Designing a minibinder against a Jiangella DUF1508 protein

The target, a DUF1508 domain-containing protein from Jiangella, or possibly one domain of it: MVRSARFIFLALHDPDRSRSPSWGRNAEPDPARRAGSPAVCFAWLLASPNNRELGRSFRVWDSYAAGRSDVGILQQGVEQLETSMATDTATGMWTWRVTLGDRPVARSGRMYHRERECRYSLRTFLAAVPGAQLVEGVRQVEGRGRHDRQSSVGSL

The starting design, a 66-residue minibinder: QEPINFNTIYELDLEDVDATALMIPDEETGTANFSFDQGDKDLTVPITENTTYEDLEKVMEAFGKQ

Structure prediction before any mutation:
Amino acid sequence: MVRSARFIFLALHDPDRSRSPSWGRNAEPDPARRAGSPAVCFAWLLASPNNRELGRSFRVWDSYAAGRSDVGILQQGVEQLETSMATDTATGMWTWRVTLGDRPVARSGRMYHRERECRYSLRTFLAAVPGAQLVEGVRQVEGRGRHDRQSSVGSL
Amino acid sequence: QEPINFNTIYELDLEDVDATALMIPDEETGTANFSFDQGDKDLTVPITENTTYEDLEKVMEAFGKQ
Repeated sequence: MVRSARFIFLALHDPDRSRSPSWGRNAEPDPARRAGSPAVCFAWLLASPNNRELGRSFRVWDSYAAGRSDVGILQQGVEQLETSMATDTATGMWTWRVTLGDRPVARSGRMYHRERECRYSLRTFLAAVPGAQLVEGVRQVEGRGRHDRQSSVGSL
Repeated sequence: QEPINFNTIYELDLEDVDATALMIPDEETGTANFSFDQGDKDLTVPITENTTYEDLEKVMEAFGKQ
């Protein structure tokens, strides 16, 4: 059976720690999120039928339901999405993001050496959004292979 | 030493190659898909109930050095 692309919903335990470093380092909190929020945050990724990452949520959320709502907003607004691509200042490599009005909704989870590669990645993500299924439930994300605070940081 | 959890997505920080990979186990196909955070590098490897995180980390570090 051919599977469609799928939105997979994620639980990120303590996103400031290395167990989920990609989301913990670059994820933006929901503006409505309050200080002292729980240690668990929720996000999503869009996976190809072969479970290759196509893109990920721009933000993390305080609940599974909020993350699921974010996908609904993305799918309903697909014809009004705006896109941008830029180089990442740390690496000089290309990244993309997607906005709906003033709301950032998605970003690339990967960086690309060439603009054309980044553009193809973005187009692949957008083409997959309308038909993608939302997977029921939440998967855990764990970081491995690393100490979770890489920089004890030199001088302050 | 412990087998991987098929319900967990792993983010592998591959220090030797200064890269991060996202690993998504897929019980339906008996594989794990790795997406590196730089470029368009992807790898699919077979897995079983006996596959450990350490087994996969070694494969990914070797692949990332290419």

The site was rich in arginine. The binder's first strand paired with the target strand running from R139 to R144, its second strand lay against target W23 and N51, and a loop reached target R52, R110 and M111. All structures and outcomes here were computed, and none was tested by experiment.

The first mutant, L12D with N33H, was predicted to bind far worse than the start. Binder L12 had grazed target R144, and N33 had rested on target N51. The mutant could not be placed reliably, so neither replacement could be singled out.

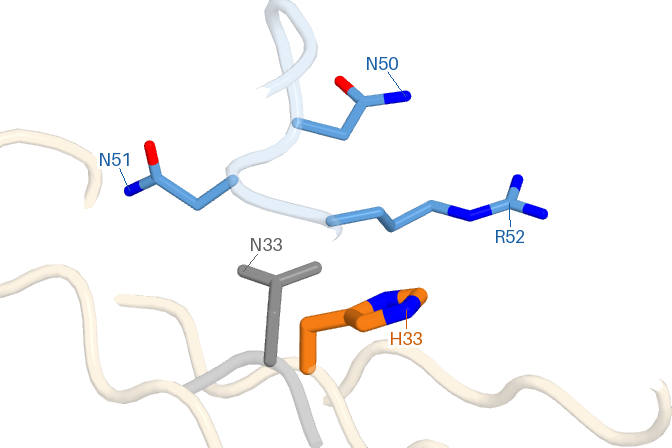
N33H overlaid on the earlier pose near target N50, N51 and R52, with the old side chain gray, the new one orange and target residues blue. In every panel, a dashed line is a polar contact in that particular model; some don't hold up in repeat predictions, and the text doesn't count them.

L22R with D42E was inferior by the score. In the second strand, arginine traded leucine's packing against target W23 and E53 for a salt bridge to E53 and a hydrogen bond to the G109 backbone, but approached the positive R56. Binder E42 kept the salt bridges to target R52 and R110, which made position 22 the likelier cause.

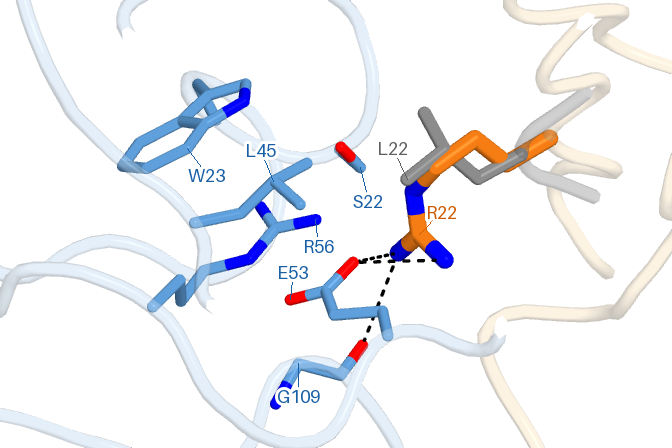
L22R beside target W23, E53, R56 and G109.

P25L with D37S was computed to be highly unfavorable. Both original residues had made hydrogen bonds through their backbones, P25 to target R139 and D37 to target M111. With no dependable model of the new complex, the cause stayed unclear.

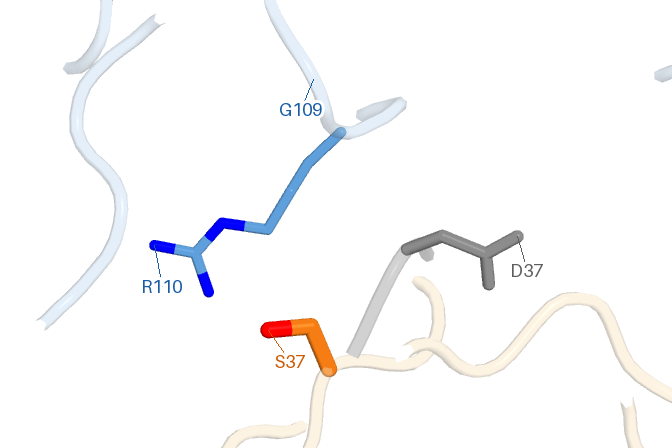
D37S overlaid on the earlier pose near target G109 and R110.

F34I with F36V was predicted to bind better and became the working design. In the third strand, position 34 had no lasting target contact before or after, and position 36 only brushed target R110. Binder L12 now packed against target R144. Branched side chains suit strands and may have helped the fold, but the contacts explained little.

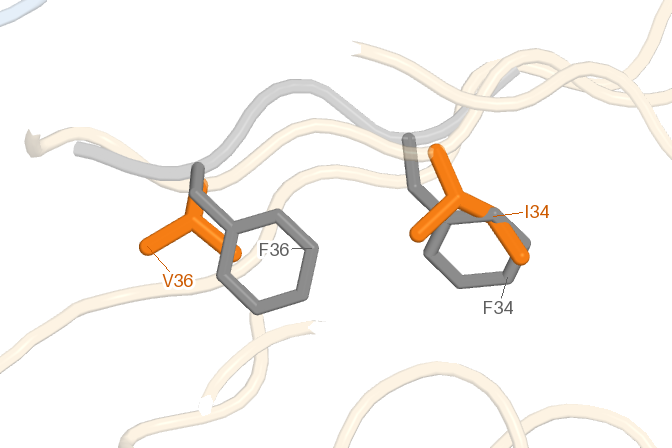
F34I and F36V, with no target residue near enough to draw.

E11Y with L12W was inferior to that design by the score. Tyrosine kept the backbone pairing with target E142 and R144, but gave up glutamate's hydrogen bonds to target S22 and reached toward D16, R19 and S20 instead. Binder W12 still lay against target R144. The binder shifted, perhaps to accommodate the larger side chains.

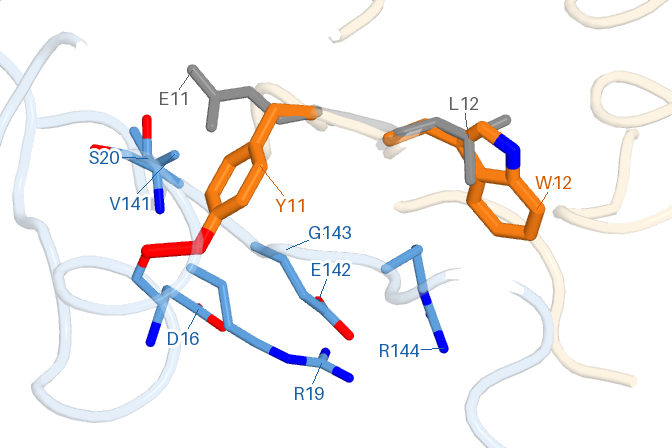
E11Y and L12W among target D16, R19, S20, E142 and R144.

Y10D with P25I was predicted to bind much worse, and its placement was uncertain. Binder Y10 had packed against target E142, where an aspartate might be repelled. Losing P25 also removed a ring that may have held the backbone in position for target R139.

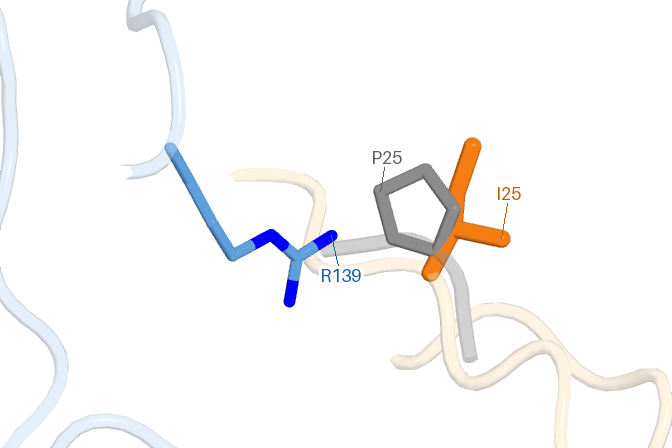
P25I overlaid on the earlier pose beside target R139.

L12R with D26E proved far inferior by the score, leaving no trustworthy complex. It put a positive charge where leucine had met target R144, and lengthened the acid that had formed a salt bridge with target R3. Either change could have been responsible.

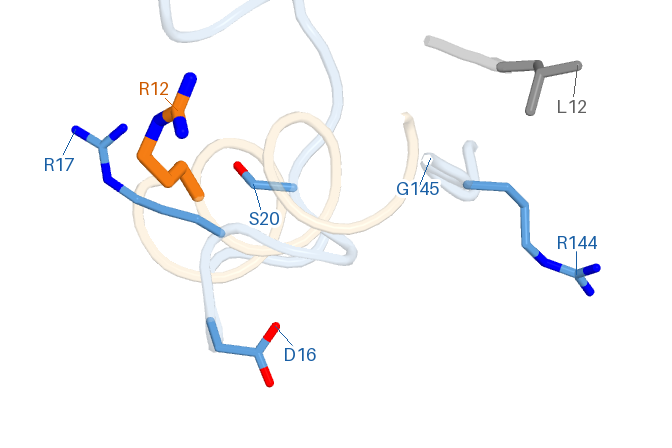
L12R overlaid on the earlier pose near target D16, R17, S20 and R144.

I9H with G39T was computed to be strongly unfavorable. Binder I9 had packed against target R139 and paired with Q140 and E142, while G39 had made backbone hydrogen bonds to target R110 and M111. Histidine may have been a poor substitute for a nonpolar strand residue, though no reliable pose emerged to show this.

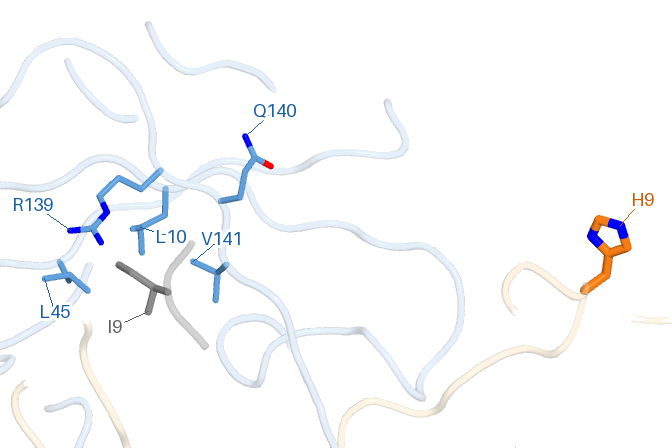
I9H overlaid on the earlier pose among target L10, L45, R139 and V141.

E11D with D42R was predicted to bind worse. The shorter acid at 11 kept its hydrogen bonds to target S22, whereas arginine at 42 turned a salt bridge with target R52 into a meeting of like charges. That reversal probably outweighed the new contacts from binder T20 and N33 to target P21 and N50.

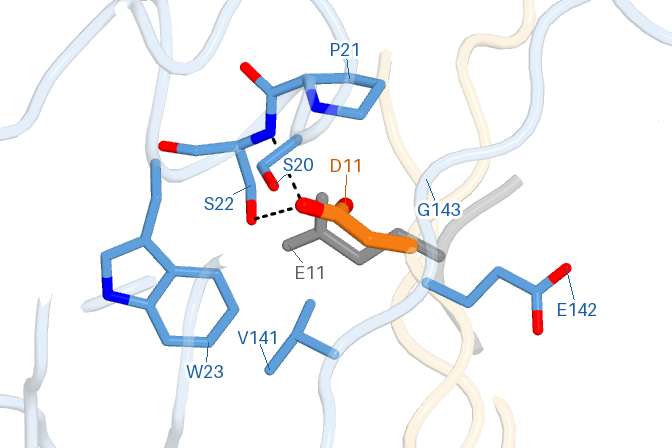
E11D beside target P21, S22, W23 and V141.

The mutant combining L12D and Y53E was far inferior by the score and had no credible pose. Both binder L12 and Y53, the latter in the helix, had packed against target R144. Acids might seem natural partners for arginine, but the result suggested that this one preferred nonpolar surfaces against its long side chain.

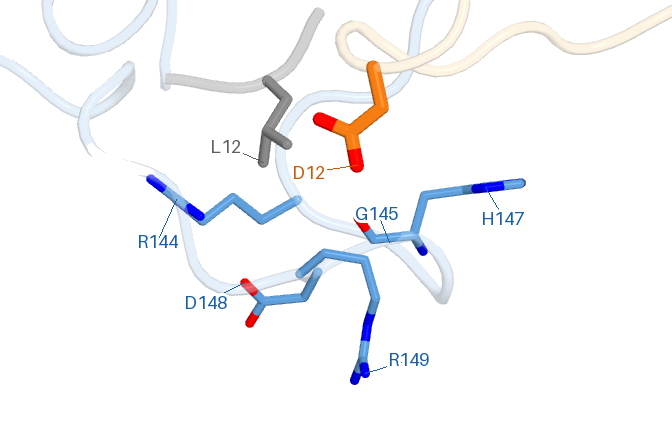
L12D near target R144, G145, H147 and R149.

N7E with D26S left predicted binding about the same, so the working design stayed. Binder E7 kept the backbone pairing with target Q140 but no longer packed against R139, and S26 lost the salt bridge to target R3. As the binder shifted, its Y10 left target E142 and its E28 gained a salt bridge to target R6, possibly in compensation.

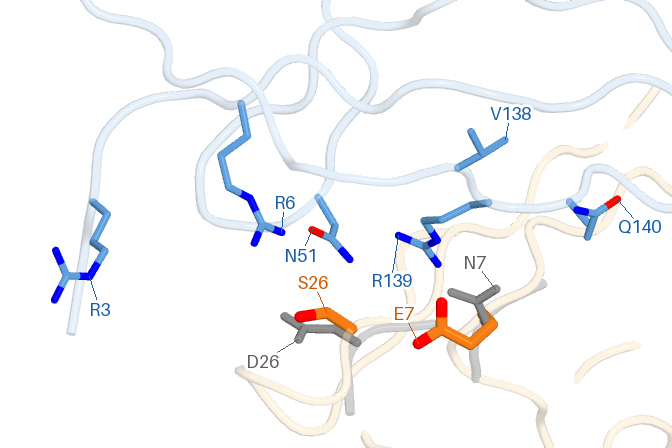
N7E and D26S with target R3, R6, N51, R139 and Q140.

N7R with E15S was computed to be roughly neutral and was not kept. In a shifted pose, binder R7 made a backbone hydrogen bond to target R139 in place of the pairing with Q140, and S15 let go of target R146. Both loop positions appeared tolerant.

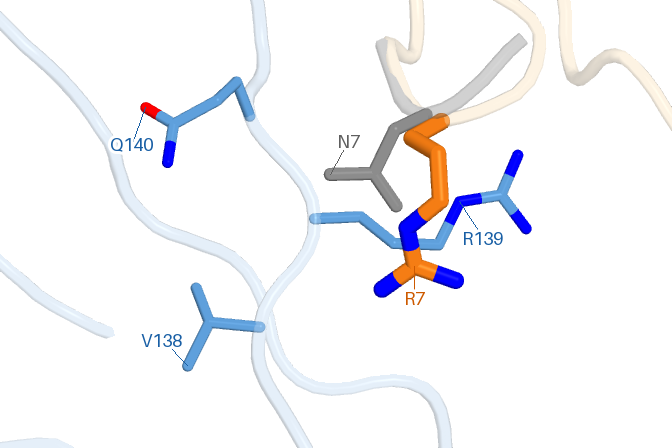
N7R beside target V138, R139 and Q140.

For Y10N with L22K, the prediction was much worse binding, with no settled pose. Binder Y10 had packed against target E142, and L22 against target W23 and E53. The polar replacements may have removed useful packing surface from both strands.

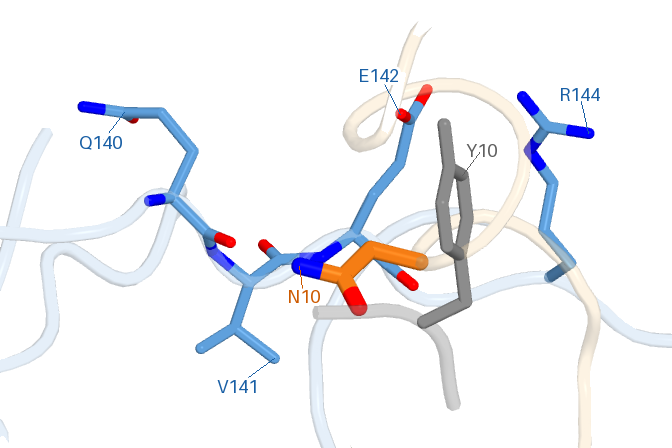
Y10N overlaid on the earlier pose near target Q140, E142 and R144.

N7D with G39E was superior by the score, and both replacements entered the working design. Binder D7 still paired with target Q140 but stopped packing against R139, while E39 met target R110 and M111 only lightly. The binder moved, gaining hydrogen bonds from Q38 to target H113 and from N33 to target N50, although Y10 lost touch with target E142. Extra negative charge may have suited this basic site.

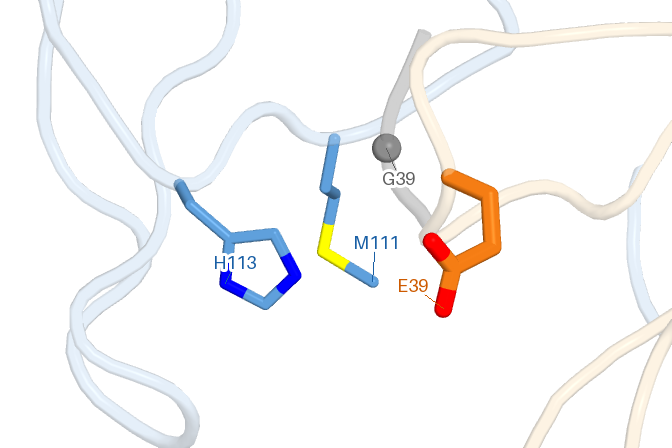
G39E near target M111 and H113.

D7N with A19K was computed to be favorable and was carried forward, undoing the earlier replacement at 7. Asparagine again packed against target R139, while position 19, in the second strand, stayed clear of the target. Binder I24 gained a backbone hydrogen bond to target N51, and D42 a salt bridge to target R110. Meanwhile, binder D26 and N33 lost hydrogen bonds and L22 left target E53. The contribution of each replacement remained unresolved.

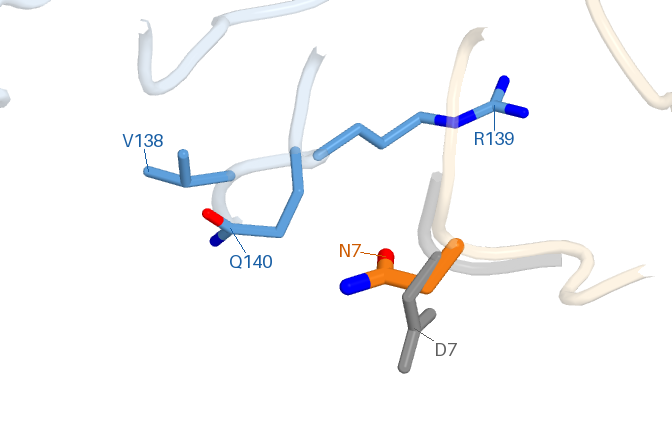
D7N beside target V138, R139 and Q140.

E2Q with L22I was predicted to bind worse. Glutamine near the binder's N-terminus removed a like-charge encounter with target E142, but also a salt bridge to R144. Isoleucine lost leucine's packing against target W23, which suggested that shape mattered here as well as nonpolar character. Despite new hydrogen bonds elsewhere, binder F6, Y10 and I24 lost contacts with target R139, R144 and N51, respectively.

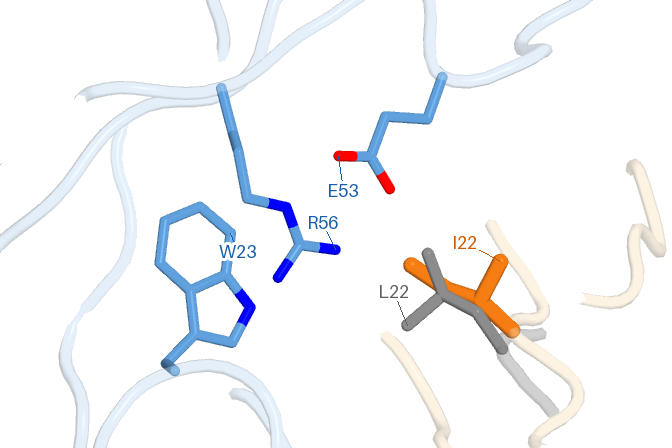
L22I near target W23, E53 and R56.

The best design overall carried A19K, F34I, F36V and G39E. It was predicted to bind far better than the start, with a confidently modelled interface.

Its sequence: QEPINFNTIYELDLEDVDKTALMIPDEETGTANISVDQEDKDLTVPITENTTYEDLEKVMEAFGKQ

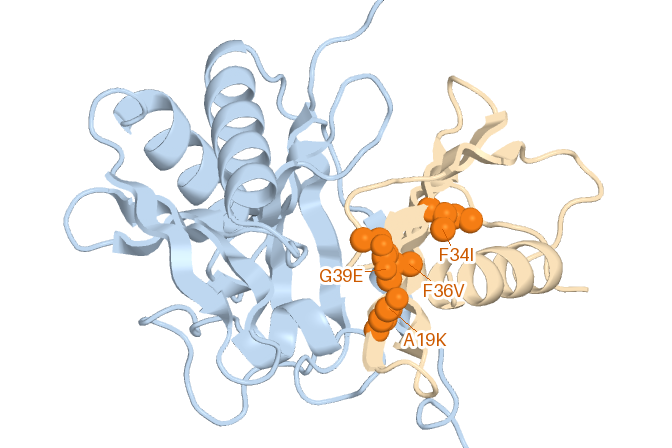
The final complex, with the target pale blue, the binder pale orange and side chains that differ from the start as orange spheres.

Replacements always came in pairs, so the preferences at single positions were inferences. The predictions favored a binder strand paired with target Q140, E142 and R144 through N7, I9, E11 and D13, with E11 also hydrogen bonding to target S22. They favored nonpolar or aromatic side chains at binder I9 against target R139, and at Y10, L12 and Y53 against target R144. Leucine at 22 suited target W23, and proline at 25 accompanied a backbone hydrogen bond to target R139.

In the binder loop, the predictions favored backbone bonds from D37 and E39 to target M111 and R110, and aspartate at 42 between target R52 and R110. Smaller branched residues at 34 and 36 did well together, while positions 7, 15 and 26 appeared more forgiving. The changes to avoid, by these predictions, were charge at binder position 12, small polar residues at 10, a basic residue at 42, and the loss of L22 or P25.